# Side-chain variants of a minibinder against a YbaK domain protein

The target is a YbaK/aminoacyl-tRNA synthetase-associated domain-containing protein from Burkholderiaceae.

Target sequence: MLGKNDVLKLLEDEGIQFSCEEHAPVLNMEASGMLALSLVGARCKNLLLQDKRGHYFLVVTRPEKSLDLSAVSETLGCKRLSFASADKLFELLGIRAGSLSPLGLVNDEAGHVRLVMDLDLYGESTFLFHPHVNNASVSLSRSGLDSFLRSIEHPADWLPLAARSPE

Starting binder sequence: MTYEERKRRFEEVLKEKFLEAYRRIKNEYFDFAFDYVLDARNEEDEDEALIMFAQFGYPITREKLREIIEAIR

A model of the two together, with the target as the first chain:
């Protein structure tokens, strides 16, 4: 399974521009309660979901957006989405809990995980992703993300993902 | 309580009793965690919430989860 330095080297070898900033682990950021980065980019929420038949989805959306998983399952053409376990996350992608991002798909050589990007993110020019560890962040342009996904043959499905409505 | 009142109470409980969990989820996963806790009605729902917290990087016990659930009711 490829780690942080391997994915950064892949980005370099493919000629993909990126910036990487190391920082304190999120769990230990007590002084501000927030991650203080100099890097620019949209933060994302990354969820590893599974359906009842064992299909896996990496779903990427805005941090403040709570998804209606029932409606999302219909959009994805599957039945009943639920969270994949942290053990399954490590088995599939070699990533520990809390460090999931699209960069982790470098380890999905068999193509078991379908990448779904929330269409709400389509207009973002730059993204912030963890490179397999929670004490570093990578800034990638939209074109950089697209080039990375092409290099690992893992295209994204950009789909409108329904937000949960409070009752 | 209203949805917004329960959400504020959820934040207060996490800040007071589960500060490490709060800091882990507050920037990216807070609303999702709240909705899962709010919707939990049985052990199957609790199992899903426990799996969710573990994937976010802060596993909690069922006892702690139930304490949070009770606090926001």
């Amino acid at each position: 399974m490829l780690g942080k330095n391997d994915v950064l080297k892949l980005l370099e070898d493919e000629g993909i521009q990126f910036s990487c900033e190391e920082h304190a682990p999120v769990l230990n950021m007590e002084a501000s309660g927030m991650l203080a980065l100099s890097l620019v980019g949209a933060r994302c929420k990354n969820l590893l979901l599974q359906d009842k038949r064992g299909h896996y989805f990496l779903v990427v959306t805005r941090p403040e957006k709570s998804l209606d998983l029932s409606a999302v399952s219909e959009t994805l053409g599957c039945k009943r989405l639920s969270f994949a376990s942290a053990d399954k996350l490590f088995e599939l992608l070699g990533i520990r809990a809390g460090s999931l991002s699209p960069l982790g798909l470098v380890n999905d050589e068999a193509g078991h995980v379908r990448l779904v990007m929330d269409l709400d993110l389509y207009g973002e020019s730059t993204f912030l992703f963890h490179p397999h560890v929670n004490n570093a962040s990578v800034s990638l342009s939209r074109s950089g993300l697209d080039s990375f996904l092409r290099s690992i043959e893992h295209p994204a499905d950009w789909l409108p993902l329904a937000a949960r409505s409070p009752e | 309580m209203t949805y917004e009142e329960r959400k504020r109470r959820f934040e207060e409980v996490l800040k007071e009793k589960f500060l490490e969990a709060y800091r882990r989820i507050k920037n990216e996963y807070f609303d999702f965690a709240f909705d899962y806790v709010l919707d939990a009605r049985n052990e199957e729902d609790e199992d899903e919430a426990l799996i969710m917290f573990a994937q976010f990087g802060y596993p909690i016990t069922r006892e702690k989860l139930r304490e949070i659930i009770e606090a926001i009711r």

All structures and outcomes here reflect how a predictive model sees the interface; none is a laboratory measurement.

## p.Phe32Gln

Phe32, in binder helix 3, lies against target Leu47, Ser66, Leu67, Leu69 and Phe83. Replacing it with glutamine is predicted to boost binding greatly, and this design becomes the template, the running best on which further mutations are made. Gln32 hydrogen-bonds to target Lys45 and the Leu67 backbone, probably satisfying polar groups that a phenyl ring can only cover.

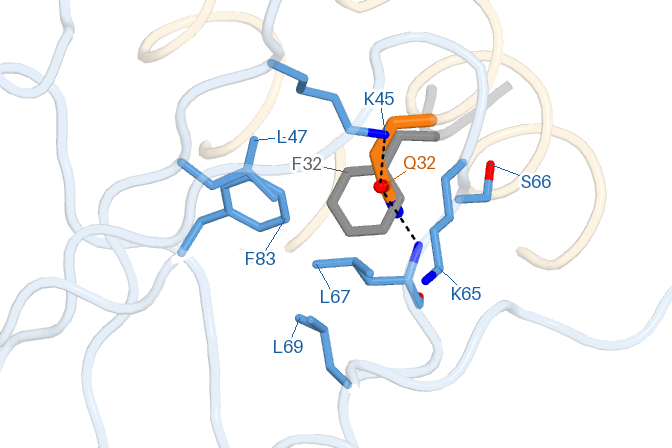
p.Phe32Gln, with the old side chain gray, the new one orange, and target residues including Lys45, Ser66 and Leu67 blue. Dashes in these pictures mark polar contacts in a single prediction; a bond that most other predictions lack is treated as absent in the text.

## p.Asn27Leu/p.Asp31Asn

Binder loop residue Asn27 hydrogen-bonds to the backbone of target Gly33, while Asp31 in helix 3 touches target Glu64. The modelled interface improves, and both mutations enter the template. Leu27 only grazes target Arg43 and Pro63, whereas Asn31 hydrogen-bonds to the Glu64 backbone. Removing a negative charge beside a glutamate may help, although neither mutation is tested alone.

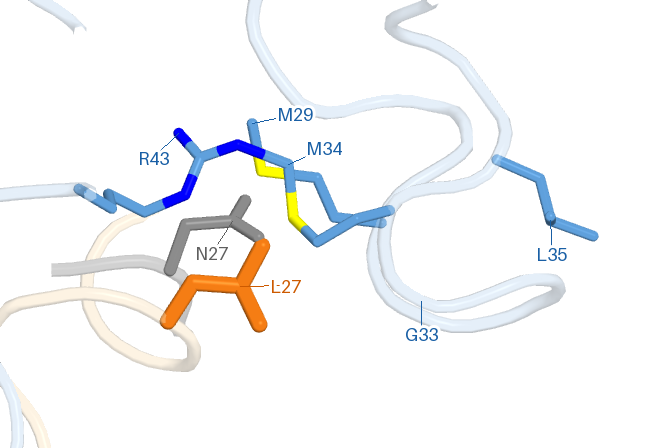
p.Asn27Leu near target Met29, Gly33 and Arg43.

## p.Glu28Lys/p.Gln55Leu

Glu28, in the same loop, forms a salt bridge with target Arg43. Gln55, in binder helix 4, hydrogen-bonds to the target backbone at Leu48 and Ala84, and through its own backbone to Gly98. The calculation strongly disfavors this design. No reliable binding arrangement emerges, but lysine could repel Arg43, and leucine has no side-chain hydrogen bonds to offer.

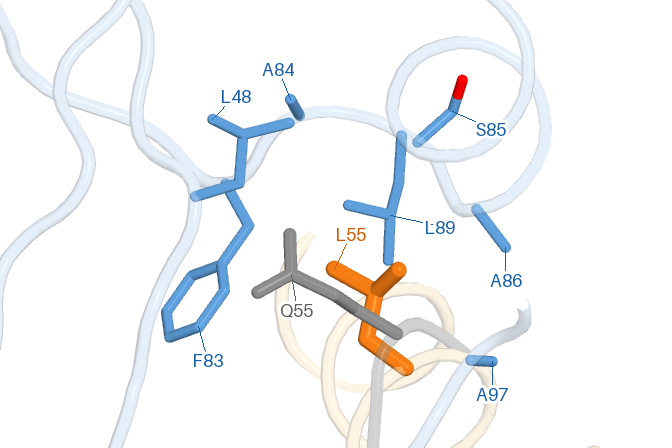
p.Gln55Leu overlaid on the template's pose, near target Leu48, Phe83 and Ala84.

## p.Asp35Glu/p.Gln55His

Asp35, in binder helix 3, hydrogen-bonds to target Ser66 and pairs with Arg164; Gln55 engages the target backbone at Leu48 and Ala84. Together these mutations are computed to be highly unfavorable. The binder cannot be placed with confidence. Both replacements remain polar, suggesting that length and geometry matter at one or both sites.

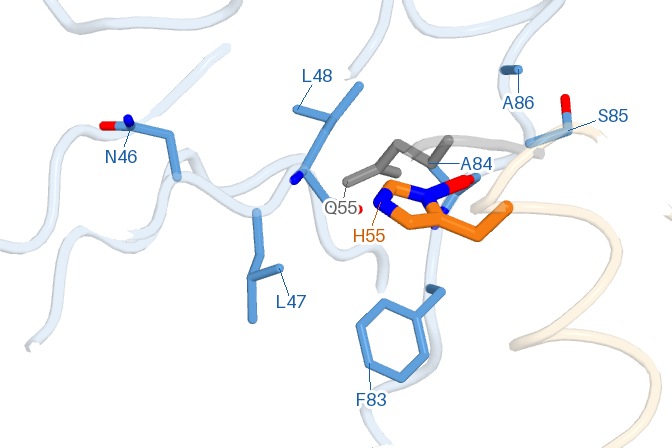
p.Gln55His with target Leu48, Phe83 and Ala84.

## p.Leu27Val/p.Asp35Tyr

Binder Leu27 sits at the fringe of target Arg43 and Pro63, while Asp35 bonds to target Ser66 and Arg164. The modelled interface deteriorates sharply. Val27 contacts target Val26 and Arg43, and binder Glu28 loses its salt bridge. Tyr35 still touches Ser66 and Arg164, but without the hydrogen bond or charge pairing. These polar losses plausibly outweigh the new packing.

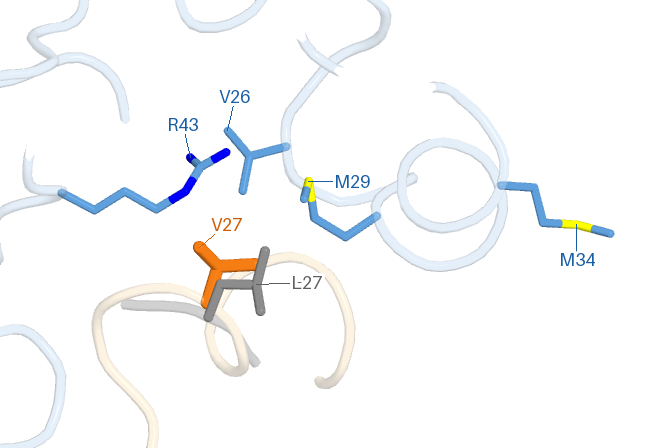
p.Leu27Val beside target Val26 and Arg43.

## p.Gly57Glu

Gly57, in the loop after binder helix 4, makes only faint contact with target Ala97 and Gly98. Glutamate here is predicted to diminish binding. It rests against both residues and hydrogen-bonds to target Asn134, but binder Glu48 loses its bond to the target Phe83 backbone. The added side chain may nudge helix 4 or restrict a turn suited to glycine.

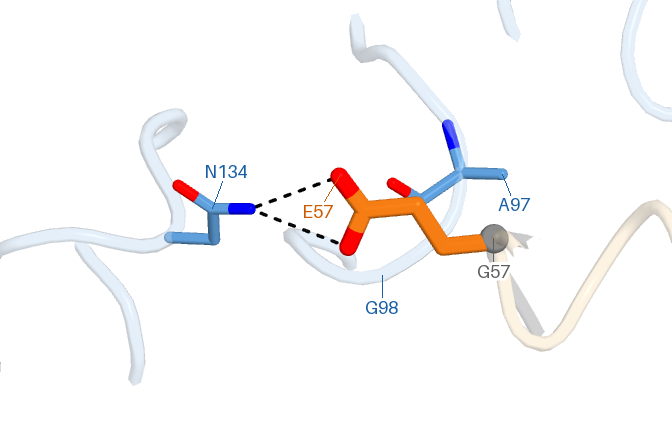
p.Gly57Glu with target Ala97, Gly98 and Asn134.

## p.Leu19Phe/p.Asp35Tyr

Leu19, in binder helix 2, has no persistent target contact, whereas Asp35 holds target Ser66 and Arg164. The pair is heavily disfavored by the calculation. Phe19 likewise finds no steady partner, and Tyr35 lies along target Ser66, Arg164 and Pro166 without aspartate's polar bonds. Both tyrosine designs fare poorly, which implicates position 35 without isolating it.

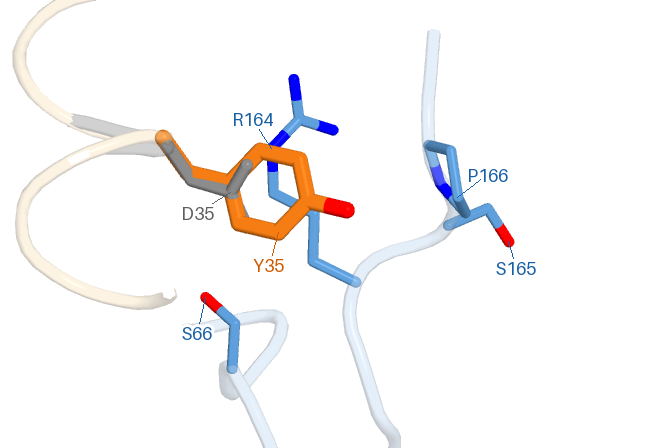
p.Asp35Tyr alongside target Ser66, Arg164 and Pro166.

## p.Lys26Glu

Lys26, in binder helix 2, brushes target Met29. Reversing its charge is computed to be unfavorable. Glu26 contacts target Val26 and hydrogen-bonds to His130, and nearby binder residues gain contacts, yet Gln32 loses its bond to the target Leu67 backbone. The peripheral gains may come at the expense of a more valuable central interaction.

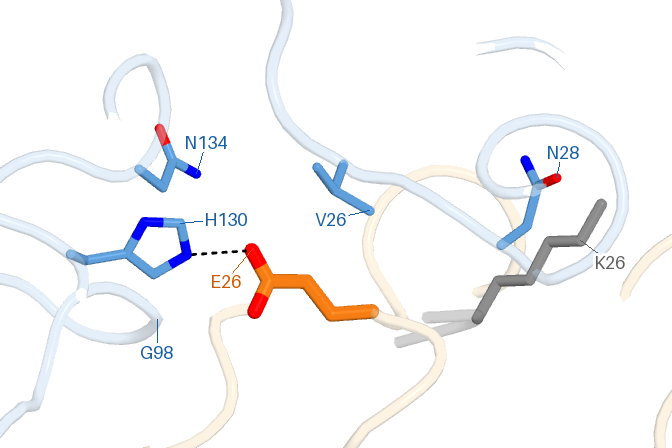
p.Lys26Glu near target Val26 and His130, with the template binder overlaid on the new pose.

## p.Asn31His/p.Gln55Met

Both binder amides bond to the target backbone, Asn31 at Glu64 and Gln55 at Leu48 and Ala84. Predicted binding diminishes greatly when they are replaced. The model settles on no dependable pose, so the loss of those hydrogen bonds is only a likely explanation.

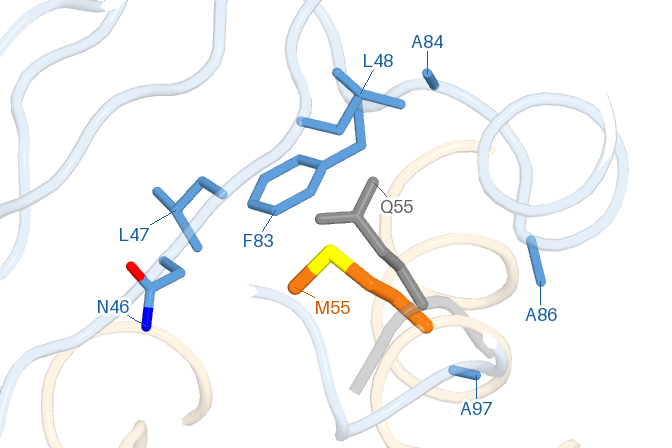
p.Gln55Met superimposed on the template's pose, near target Leu48, Phe83 and Ala84.

## p.Phe56Tyr

Phe56, in binder helix 4, nestles against target Leu47 and Phe83. Adding a hydroxyl leaves the modelled interface about as good as before, and the template keeps phenylalanine. Tyr56 has the same partners, suggesting that the ring supplies what matters.

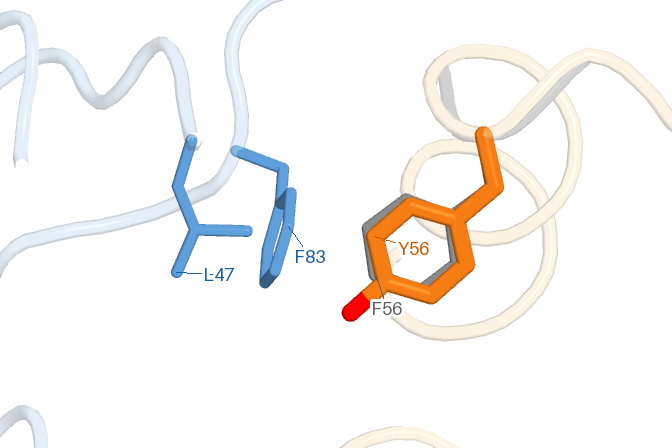
p.Phe56Tyr against target Leu47 and Phe83.

## p.Leu38Ser/p.Met52Ala

Leu38 in binder helix 3 just reaches target Arg164, and Met52 in helix 4 leans on target Phe83. With both shortened, the modelled interface deteriorates. Ser38 has no stable contact; Ala52 still meets Phe83, but binder Glu48 loses interactions with target Ser82 and the Phe83 backbone. Smaller side chains may support this patch less well.

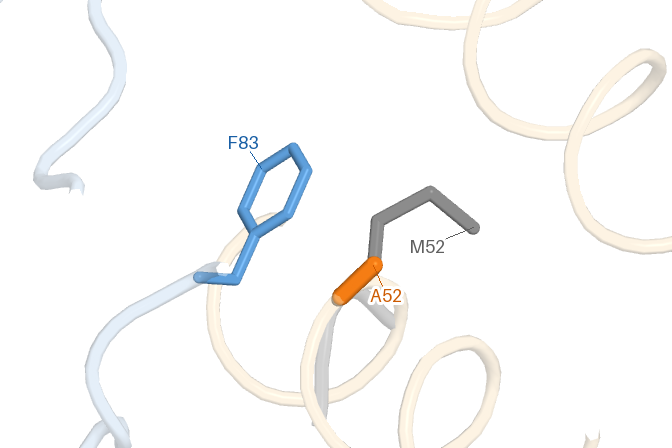
p.Met52Ala next to target Phe83.

## p.Arg23Glu

Arg23, in binder helix 2, lightly touches target Val26 in the template. The charge reversal is computed to be roughly neutral and is not retained. Glu23 sits more firmly against Val26, and binder Glu28 gains a hydrogen bond to target His130. Positive charge seems dispensable at position 23.

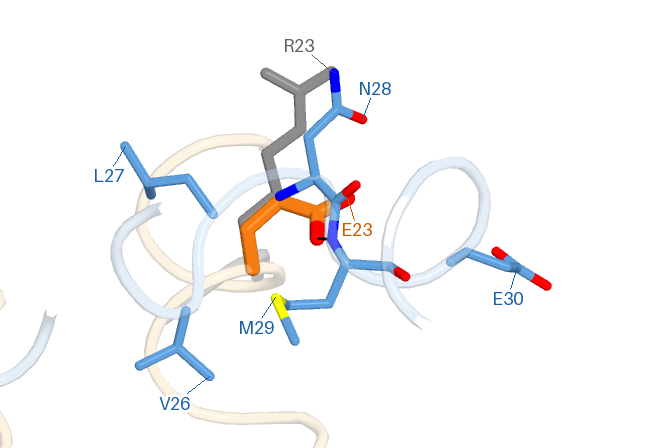
p.Arg23Glu near target Val26, Leu27 and Glu30.

## p.Leu27Met/p.Glu28Tyr

In the binder loop, Leu27 skims target Arg43 and Pro63, and Glu28 pairs with Arg43. The calculation shows no clear preference, so the template stands. Met27 contacts target Val26, while Tyr28 covers Val26, Arg43 and Cys44. This packing may compensate for the missing salt bridge.

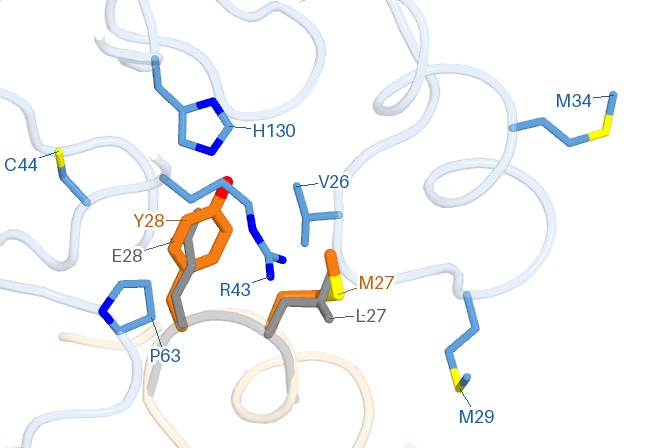
p.Leu27Met/p.Glu28Tyr with target Val26, Arg43 and Cys44.

## p.Arg23Leu/p.Arg24Val

Both arginines of this helix 2 pair make marginal contact with target Val26, and Arg24 also with target Asn134. Their replacement is predicted to boost binding, and the design becomes the template. Leu23 and Val24 both meet target Leu27, with Leu23 also reaching Glu30. Nonpolar side chains probably suit the target leucine better, though their separate contributions are unknown.

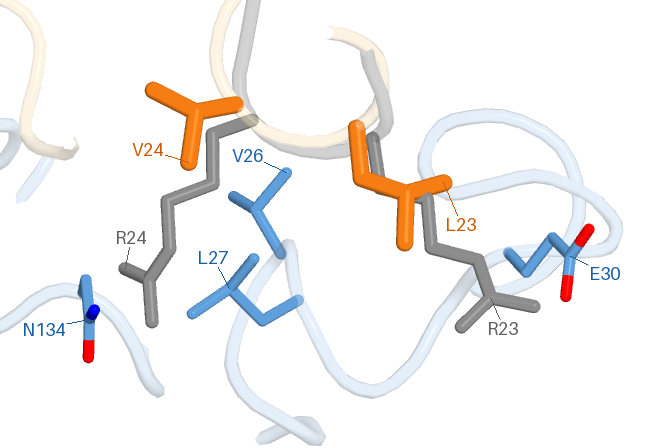
p.Arg23Leu/p.Arg24Val with target Val26, Leu27 and Glu30.

## p.Leu38Asp/p.Met52Tyr

Binder Leu38 borders target Arg164, and Met52 rests on target Phe83. This design is computed to be very unfavorable. Asp38 finds no lasting partner. Tyr52 contacts target Leu47 and Phe83 while binder Phe56 loses both, suggesting that the new ring crowds out its neighbor; Asp38 may also contribute.

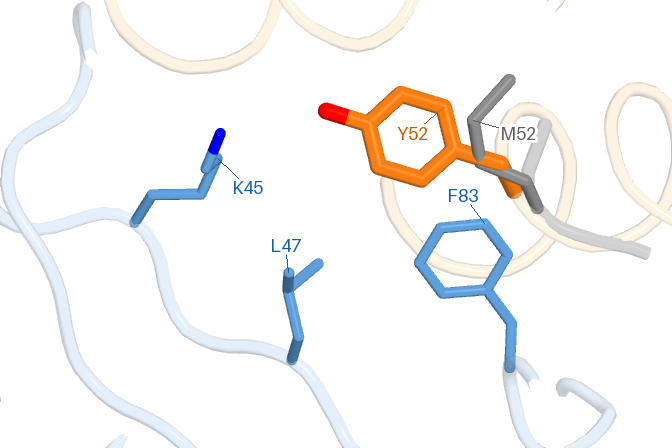
p.Met52Tyr among target Lys45, Leu47 and Phe83.

## p.Leu27Met/p.Gln55Met

Binder Leu27 lies loosely by target Arg43 and Pro63, and Gln55 bonds to the target backbone at Leu48, Ala84 and Gly98. With two methionines, the modelled interface deteriorates severely. Met27 touches Arg43, and Met55 lies among target Leu48, Phe83, Ala84 and Leu89 without the hydrogen bonds. Since Met27 is tolerated alongside Tyr28, position 55 is the likelier cause.

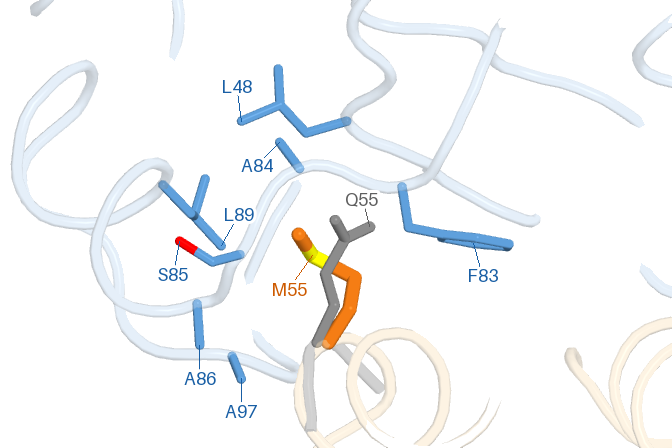
p.Gln55Met among target Leu48, Phe83, Ala84 and Leu89.

## p.Asp35Glu

Binder Asp35, the partner of target Ser66 and Arg164, is lengthened by one methylene group. This is predicted to diminish binding. Glu35 keeps the salt bridge but not the Ser66 hydrogen bond, and binder Gln32 loses its bond to the target Leu67 backbone. Aspartate's shorter reach apparently fits this network better. The loss is milder than for p.Asp35Glu/p.Gln55His on the earlier template, hinting that His55 carries its own cost.

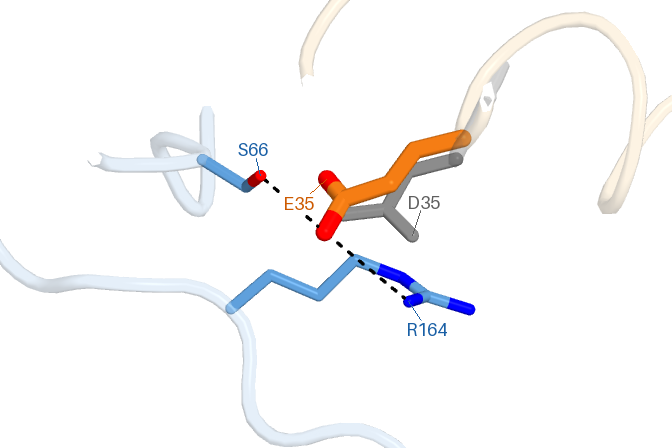
p.Asp35Glu with target Ser66 and Arg164.

## The resulting design and the target's preferences

The best design carries p.Arg23Leu/p.Arg24Val/p.Asn27Leu/p.Asp31Asn/p.Phe32Gln. Its interface is modelled confidently, and the calculation strongly favors it over the start.

Final binder sequence: MTYEERKRRFEEVLKEKFLEAYLVIKLEYFNQAFDYVLDARNEEDEDEALIMFAQFGYPITREKLREIIEAIR

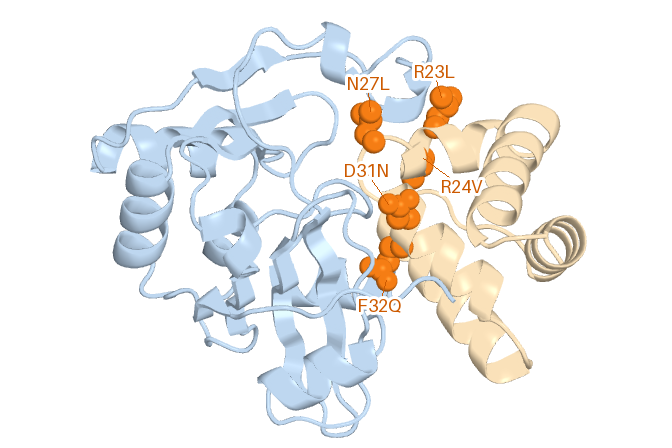
The final complex, with the target pale blue, the binder pale orange and side chains differing from the start as orange spheres.

The predictions favor a binder with precisely fitted polar side chains: glutamine at 32 for target Lys45 and the Leu67 backbone, aspartate at 35 for target Ser66 and Arg164, and glutamine at 55 for the target backbone at Leu48 and Ala84. Single mutations support the first two. Gln55 is replaced only in double mutants, but all are strongly disfavored.

Around these, the calculation prefers nonpolar residues at binder positions 23 and 24 against target Leu27, and the pairing of binder Leu27 with Asn31. Target Phe83 and Leu47 appear well served by methionine at 52 and phenylalanine or tyrosine at 56, while positions 27 and 28 allow some variation.

The predictions argue against trading the polar bonds at 35 or 55 for bulk, lengthening Asp35, placing glutamate at 26 or 57 and, less certainly, alanine or tyrosine at 52. Extra contacts tend not to be favored when they disturb the existing hydrogen bonds to the target backbone.